Reading a nanobody interface with a Clostridioides helix-turn-helix regulator

The target was a helix-turn-helix transcriptional regulator from Clostridioides, possibly a single domain of the full protein.

Target sequence: MKRGEKMNDIKRHKLYELRHKLGITQKNVAENAKISRSSYSLIESGRRNPSVTVAINISKALNVSLEDAFPDEIFFGKNVAI

Starting design, a 121-residue nanobody: QVQLQESGGGLVQAGGSLRLSCAASGTISSPSAMGWYRQAPGKEREFVAAIFSDGSTNYADSVKGRFTISRDNAKNTVYLQMNSLKPEDTAVYYCAVRVDTGDPDFYDLYWGQGTQVTVSS

Modelled complex:
């Protein structure tokens, strides 16, 4: 059986854990990351993948490194220095 | 829906070579990136190599000089030539394809099912 299905449907539990540890809402993270709340919800649920810029902004909003927020590294090895 | 099929995995002795292939089937626009990840038992999946639509490439430090990524632009097929293989290269290798969505905030990302590479000492 072939597999090529999008992995975007996998829930991003790390983002959920980090956000809840800070006690903030999806809306709060989205505002700080300069995206809509619906876009953030899609990213946290794993339905969409963020661009590098959006991922950096989310990481900053959660006060963690990019690698901590997105441990599965989905940017094809591109590192962005802080 | 896009389907990715890896092939070319197998068992090889240290110092040997393998060539992995990944063919995309189904309805797909031209990918903005194609690449390879790998996952060894008990470890996190890690980046191996990528080739972008402009022809540029990127490699993990652990494989630079030994692995070469290339693509056939007409076939939406990406290749990974793996030379000087070491036991630490043993993993399931996954093809990954990034497709732009028109929205600069997102990408669509597709994964293959993986192909096993085993390097014996």
């Amino acid at each position: 059986m072939k597999r090529g299905e999008k992995m975007n449907d996998i829930k991003r539990h790390k983002l959920y854990e980090l956000r809840h540890k800070l006690g903030i809402t999806q809306k709060n993270v989205a505002e700080n990351a300069k995206i809509s709340r619906s876009s953030y919800s899609l990213i946290e649920s794993g339905r969409r993948n963020p661009s590098v810029t959006v991922a950096i902004n989310i990481s900053k909003a959660l006060n963690v490194s990019l690698e901590d927020a997105f441990p599965d590294e989905i940017f094809f090895g591109k590192n962005v220095a802080i | 829906q896009v389907q990715l099929q890896e092939s070319g995995g197998g068992l090889v002795q240290a110092g040997g070579s393998l060539r992995l292939s990944c063919a995309a089937s189904g309805t797909i626009s031209s990918p903005s990136a194609m690449g390879w990840y790998r996952q060894a038992p008990g470890k996190e999946r890690e980046f191996v190599a990528a080739i972008f639509s402009d022809g540029s490439t990127n490699y993990a430090d652990s494989v630079k000089g030994r692995f070469t990524i290339s693509r056939d632009n007409a076939k939406n097929t990406v290749y990974l030539q793996m030379n000087s293989l070491k036991p630490e290269d043993t993993a399931v290798y996954y093809c990954a394809v990034r497709v732009d969505t028109g929205d600069p905030d997102f990408y669509d990302l597709y994964w293959g099912q993986g192909t096993q590479v085993t390097v014996s000492s």

The target's site included helical residues such as S39, I43 and V54, a loop running from R48 to S51, and another from I74 to K78. Numbering is sequential along each chain and follows no antibody scheme. All structures and binding outcomes here were predicted by computation, and none was measured.

At the start, the binder's CDR3 lay along the target's R48 loop, while residues from the framework and all three CDRs gathered around the target's F76. Each trial mutated the incumbent, the best design so far, and was compared with it.

Trial 1 made N58E, and predicted affinity was lower. The binder's N58, in CDR2, had hydrogen bonded to the target backbone at F76 and G77, whereas glutamate found no stable partner. It is longer and cannot donate a hydrogen bond, which probably explains the loss. A new bond from the binder's D105 to the target's S39 did not compensate.

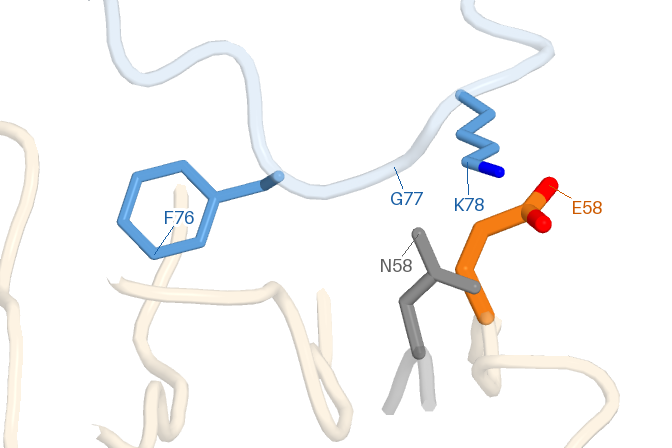
N58E beside the target's F76, G77 and K78, with the old side chain gray, the new one orange and the target's residues blue. These views use one predicted model apiece and draw its polar contacts as dashes; only those that persist from model to model count as bonds in the text.

Trial 2, T101E/Y110E in CDR3, ranked lower. The binder's T101 had only grazed the target's R48, and its Y110 had rested against the target's K6. Acids might seem natural partners for these basic residues, but the variant could not be placed reliably on the target, and neither mutation could be blamed separately.

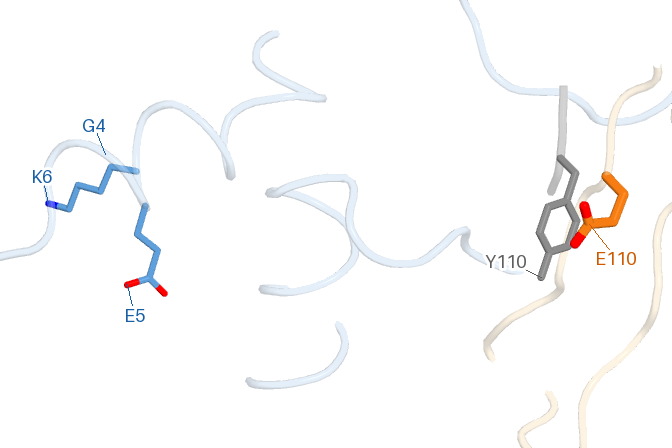
Y110E near the target's G4, E5 and K6.

In trial 3, F52W lowered predicted affinity. The binder's F52, in CDR2, had packed against the target's F76 and K78, and with tryptophan no convincing complex emerged. The position may need the particular shape of a phenyl ring, since another aromatic did not serve.

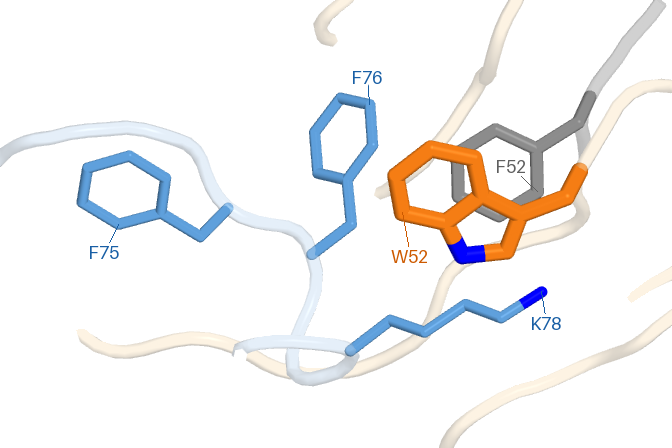
F52W with the target's F75, F76 and K78.

Trial 4 combined D105E/L109V in CDR3 and ranked about level with the incumbent. The binder's E105 kept aspartate's backbone bond to the target's S51 and its contact with V54, while also reaching the target's I35 and hydrogen bonding to S39. The shorter V109 still met the target's I74 but no longer F76. Gain and loss may have cancelled, or both may have mattered little. The pair was not kept.

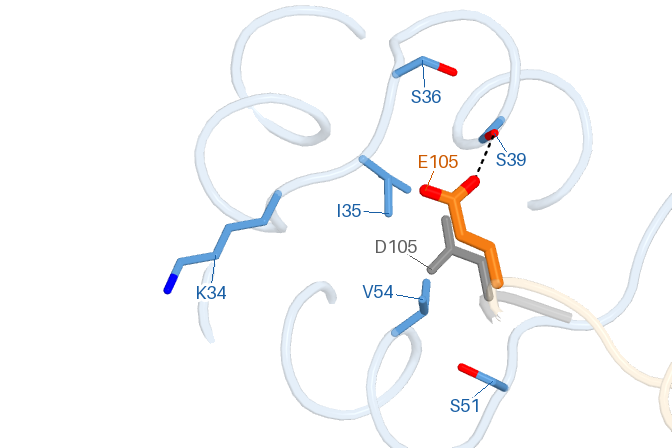
D105E among the target's I35, S36, S39, S51 and V54.

V97F, in trial 5, raised predicted affinity and became the incumbent. This CDR3 residue hardly met the target's F76 as either valine or phenylalanine, and the binder's framework Y37 actually lost its packing against that ring. The contacts did not explain the gain, though better packing within the nanobody is one possibility.

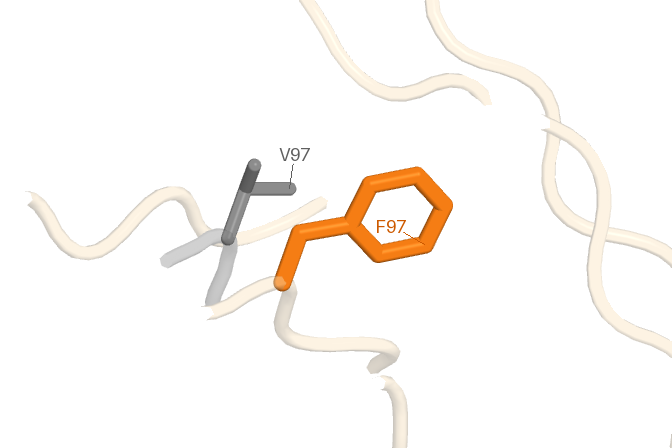
V97F, with no target residue near enough to be drawn.

Trial 6 introduced A33D/T101D/Y107S, which ranked higher and was carried forward. In CDR3, D101 formed a salt bridge with the target's R48, which threonine had only brushed. S107 gave up tyrosine's broad packing on the target's N49 to S51 and its hydrogen bond to E73, but kept the backbone pairing with N49 and bonded to the backbone of P50. In CDR1, D33 lay against the target's F76 as alanine had.

Nearby, the binder's R98 gained contact with the target's V52 and I74 backbone, and the binder's D105 moved from the target's V54 toward S39. The salt bridge was a plausible contributor, but the credit belonged to the set.

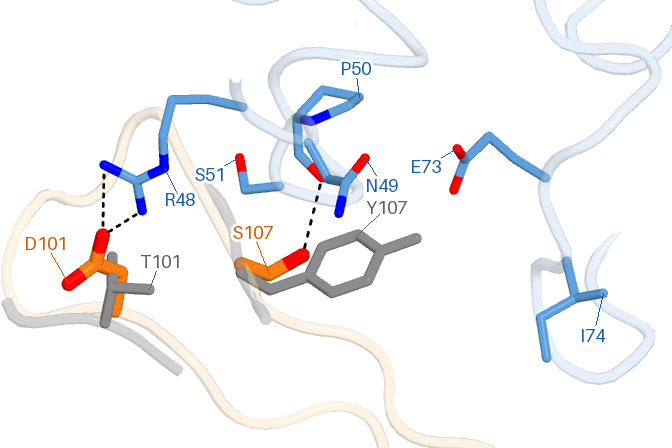
Y107S and T101D along the target's R48 to S51, with E73 and I74.

Trial 7 tested R98I, and the design ranked lower. In CDR3, arginine had packed against the target's V52 and F76 and hydrogen bonded to the backbone of I74. Isoleucine retained only F76, and the binder's L109 slipped off that ring. In this setting, the shorter side chain apparently offered nothing to make up for those losses.

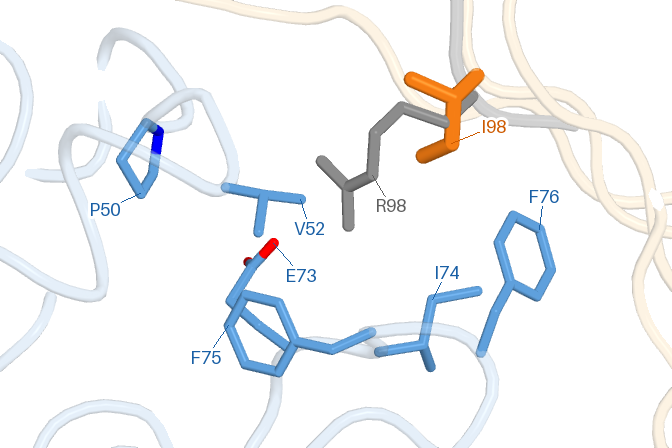
R98I near the target's V52, I74 and F76.

With R98M/P104A in trial 8, predicted affinity was higher, giving a new incumbent. The binder's M98 also kept only the target's F76, and L109 again left that ring, while the binder's S107 lost its bond to the target's P50. In CDR3, A104 preserved proline's backbone bond to the target's S51. Similar losses had now accompanied opposite outcomes, so the contacts alone were no guide. Methionine's flexibility, or a loop freed from proline, could have helped.

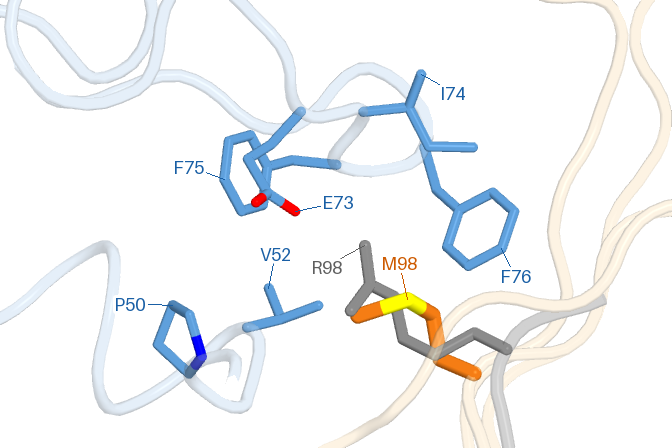
R98M near the target's V52, I74 and F76.

Trial 9, G35V/F52Q, ranked far lower. The binder's G35, in CDR1, had sat at the fringe of the target's F76, and its F52 had covered the target's F76 and K78. No dependable binding pose remained. Valine may have crowded the space for the ring, polar glutamine may have covered it poorly, or both.

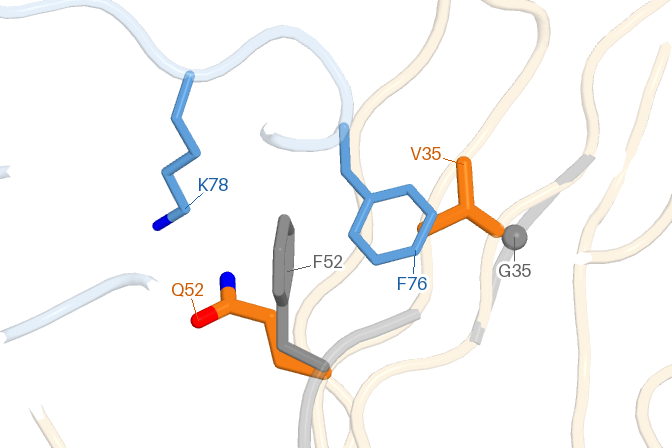
F52Q and G35V laid onto the earlier design's pose, beside the target's F76 and K78.

Trial 10 made F52L/A96F/L109I, and predicted affinity fell sharply. The binder's F52 and, in CDR3, A96 had both contacted the target's F76, while its L109 had met the target's I74. All the replacements were hydrophobic, yet the complex could not be modelled with confidence. Shape probably mattered, with a ring at 96 competing for the room F76 needed, though no mutation was isolated.

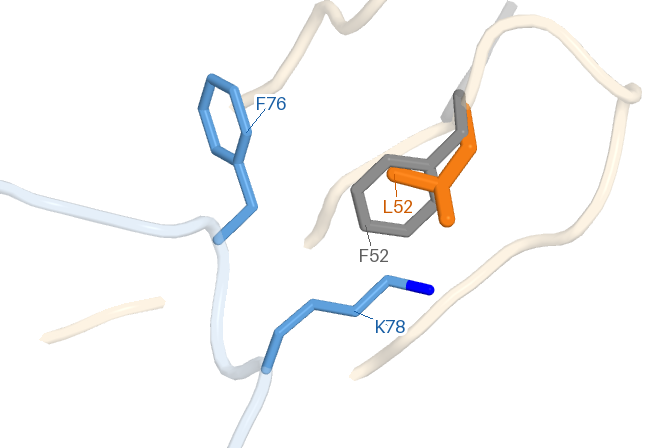
F52L laid onto the earlier design's pose, beside the target's F76 and K78.

A96V/S107T/L109V, all in CDR3, ranked lower in trial 11. The binder's V96 added the target's I74 to its F76 contact, as did M98, and T107 behaved much like serine. However, V109 only skimmed the I74 that leucine had packed against. The binder's N58 also lost its bond to the target's G77, and its F106 left the target's N49. These modest mutations may together have disturbed the fit.

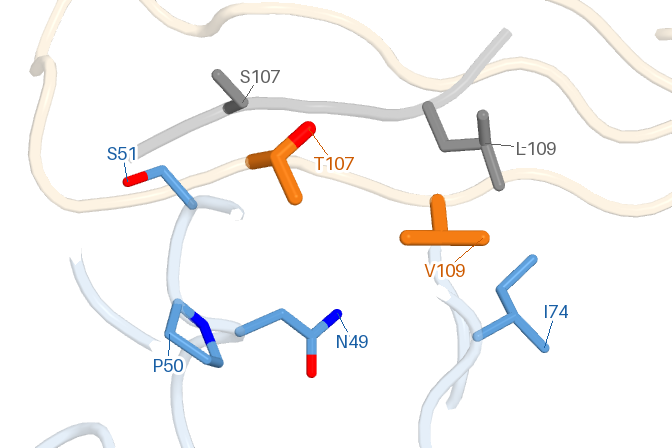
S107T and L109V with the target's N49, P50, S51 and I74.

Trial 12 paired M98Q/S107R and left predicted affinity essentially unchanged. The binder's Q98 stayed against the target's F76. R107 kept the backbone pairing with the target's N49, spread over N49 to S51 and F75, bonded to the backbones of P50 and I74, and formed a salt bridge with E73. The binder's D33 also paired with the target's K78, although its Y37 and F106 lost packing on the target's F76 and N49, respectively. A busier interface had brought no net benefit, and the incumbent stayed.

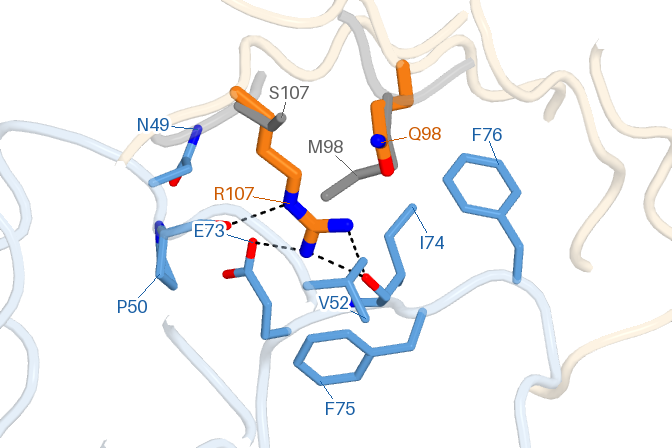
S107R and M98Q near the target's N49, P50, E73, I74, F75 and F76.

Trial 13 tried D105E alone, and it ranked lower. The binder's aspartate by now already touched the target's I35 and both packed against and hydrogen bonded to S39. Glutamate kept the I35 contact and the bonds to S39 and S51, but lost the packing on S39, and minor gains elsewhere did not offset this. Unlike in trial 4, its extra length reached nothing new and may simply have loosened the fit.

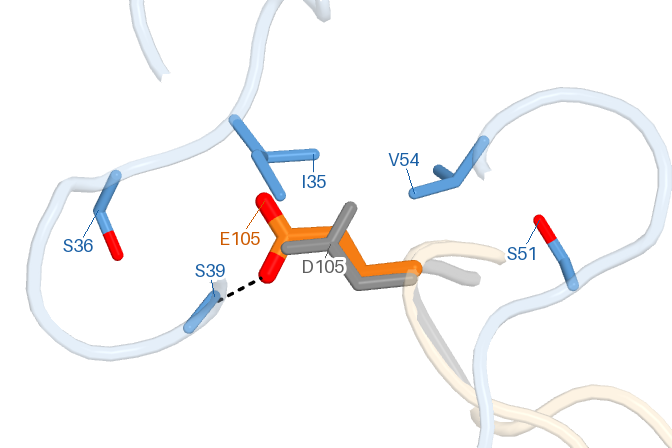
D105E among the target's I35, S36, S39, S51 and V54.

In trial 14, G35D gave much lower predicted affinity. The binder's glycine had scarcely touched the target's F76, yet aspartate left no trustworthy pose. This mutation stood alone, and it suggested that the empty space was useful: a side chain there, especially a charged one, would probably intrude on the ring's hydrophobic pocket.

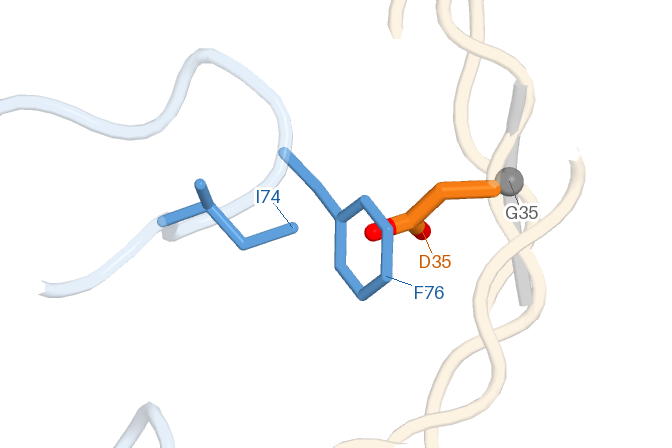
G35D laid onto the earlier design's pose, near the target's I74 and F76.

Trial 15, M98I/S107G, ranked higher and replaced the incumbent. The binder's I98 packed against the target's F76 as methionine had. G107 lost serine's contact with the target's S51 but retained the backbone pairing with N49, which needs no side chain. Glycine may have let the loop settle more comfortably. Isoleucine had ranked lower in trial 7, but there it replaced arginine among different neighbors, so its own contribution here remained uncertain.

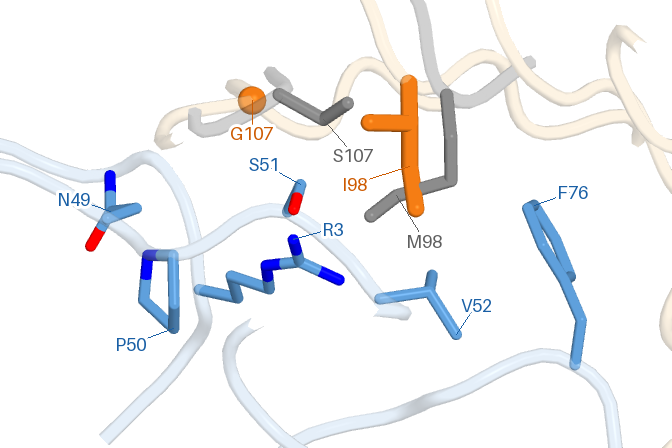
S107G and M98I near the target's N49, P50, S51, V52 and F76.

A96G, in trial 16, ranked far below the incumbent. The binder's alanine had pressed against the target's F76, and glycine hardly reached it. Removing a single methyl group probably left a gap under the ring, and may also have made the base of CDR3 less rigid.

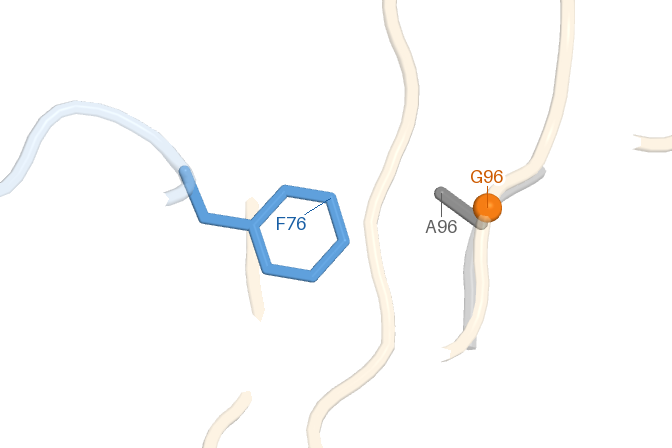
A96G beside the target's F76.

Trial 17 made D33F/N58F/A104E, and predicted affinity was much lower. The binder shifted on the target, and its F33 met the target's V52 and F75 instead of F76. F58 could not make asparagine's hydrogen bonds to the target's F76 and G77, while E104 kept the backbone bond to S51. The binder's S32, F52 and I98 found new packing, but its Y37 and A50 lost their hold on the target's F76. The new contacts seemed a poor exchange for that pocket.

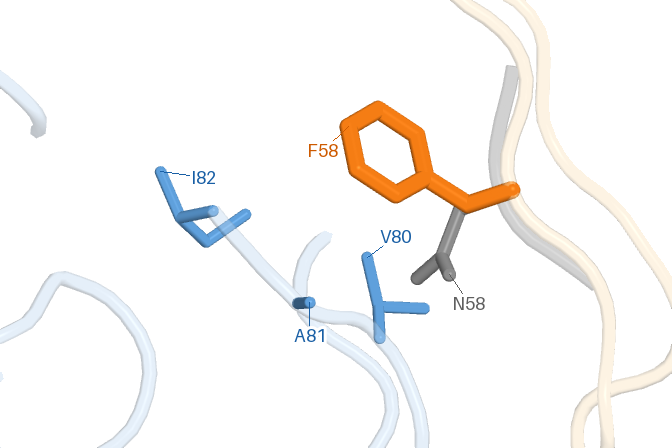
N58F, with the old binder laid onto the new pose, near the target's V80, A81 and I82.

Trial 18 combined D33R/G35E/D105L and ranked far lower. The binder's D33 and G35 had bordered the target's F76, and its D105 had engaged the target's I35, S39 and S51. The variant had no reliable placement. An acid at 35 echoed trial 14 and might have been enough, although arginine was bulky for the pocket's rim and leucine could not hydrogen bond to S39 through its side chain.

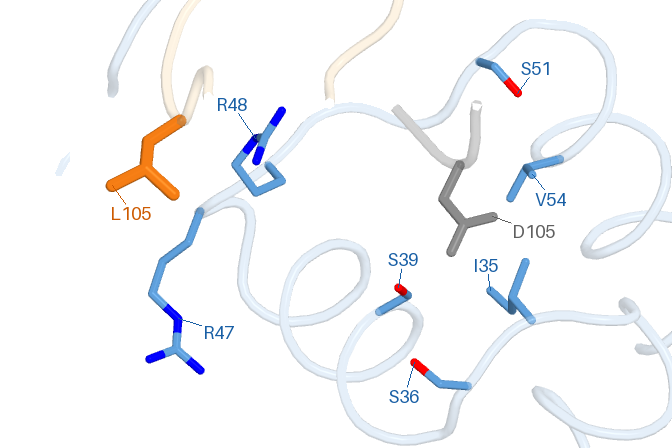
D105L laid onto the earlier design's pose, near the target's I35, S39, R48, S51 and V54.

The best design overall was the incumbent from trial 15, carrying A33D/V97F/R98I/T101D/P104A/Y107G. It ranked far higher than the start, and its interface was predicted with confidence.

Final design: QVQLQESGGGLVQAGGSLRLSCAASGTISSPSDMGWYRQAPGKEREFVAAIFSDGSTNYADSVKGRFTISRDNAKNTVYLQMNSLKPEDTAVYYCAFIVDDGDADFGDLYWGQGTQVTVSS

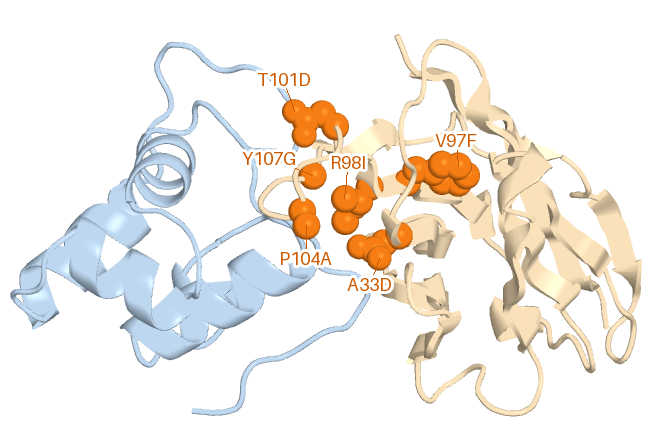
The final complex, with the target pale blue, the binder pale orange and the side chains that differ from the start as orange spheres.

Above all, the predictions favored a close-fitting pocket for the target's F76, lined by the binder's D33, Y37, F47, A50, F52, A96 and I98. They preferred glycine at binder position 35, alanine at 96 and phenylalanine at 52, with Y37 and N58 hydrogen bonding to the target backbone at the rim. The binder's L109 and W111 covered the target's neighboring I74, and F97 helped without an evident contact.

Along the target's R48 loop, the predictions favored CDR3 backbone bonds to N49 and S51. The binder's F106 supplied a ring against the target's S39, L42, I43 and R48, and short acids at 101 and 105 paired with the target's R48 and S39, respectively. Position 107 needed no side chain, although G107, like D101 and I98, was only ever adopted alongside other mutations.

The predictions argued against adding a side chain at binder position 35, shrinking or enlarging 96, replacing F52 or N58, and lengthening D105, with the firmest evidence coming from the single mutations. They favored keeping the target's F76 snugly enclosed over collecting extra contacts around it.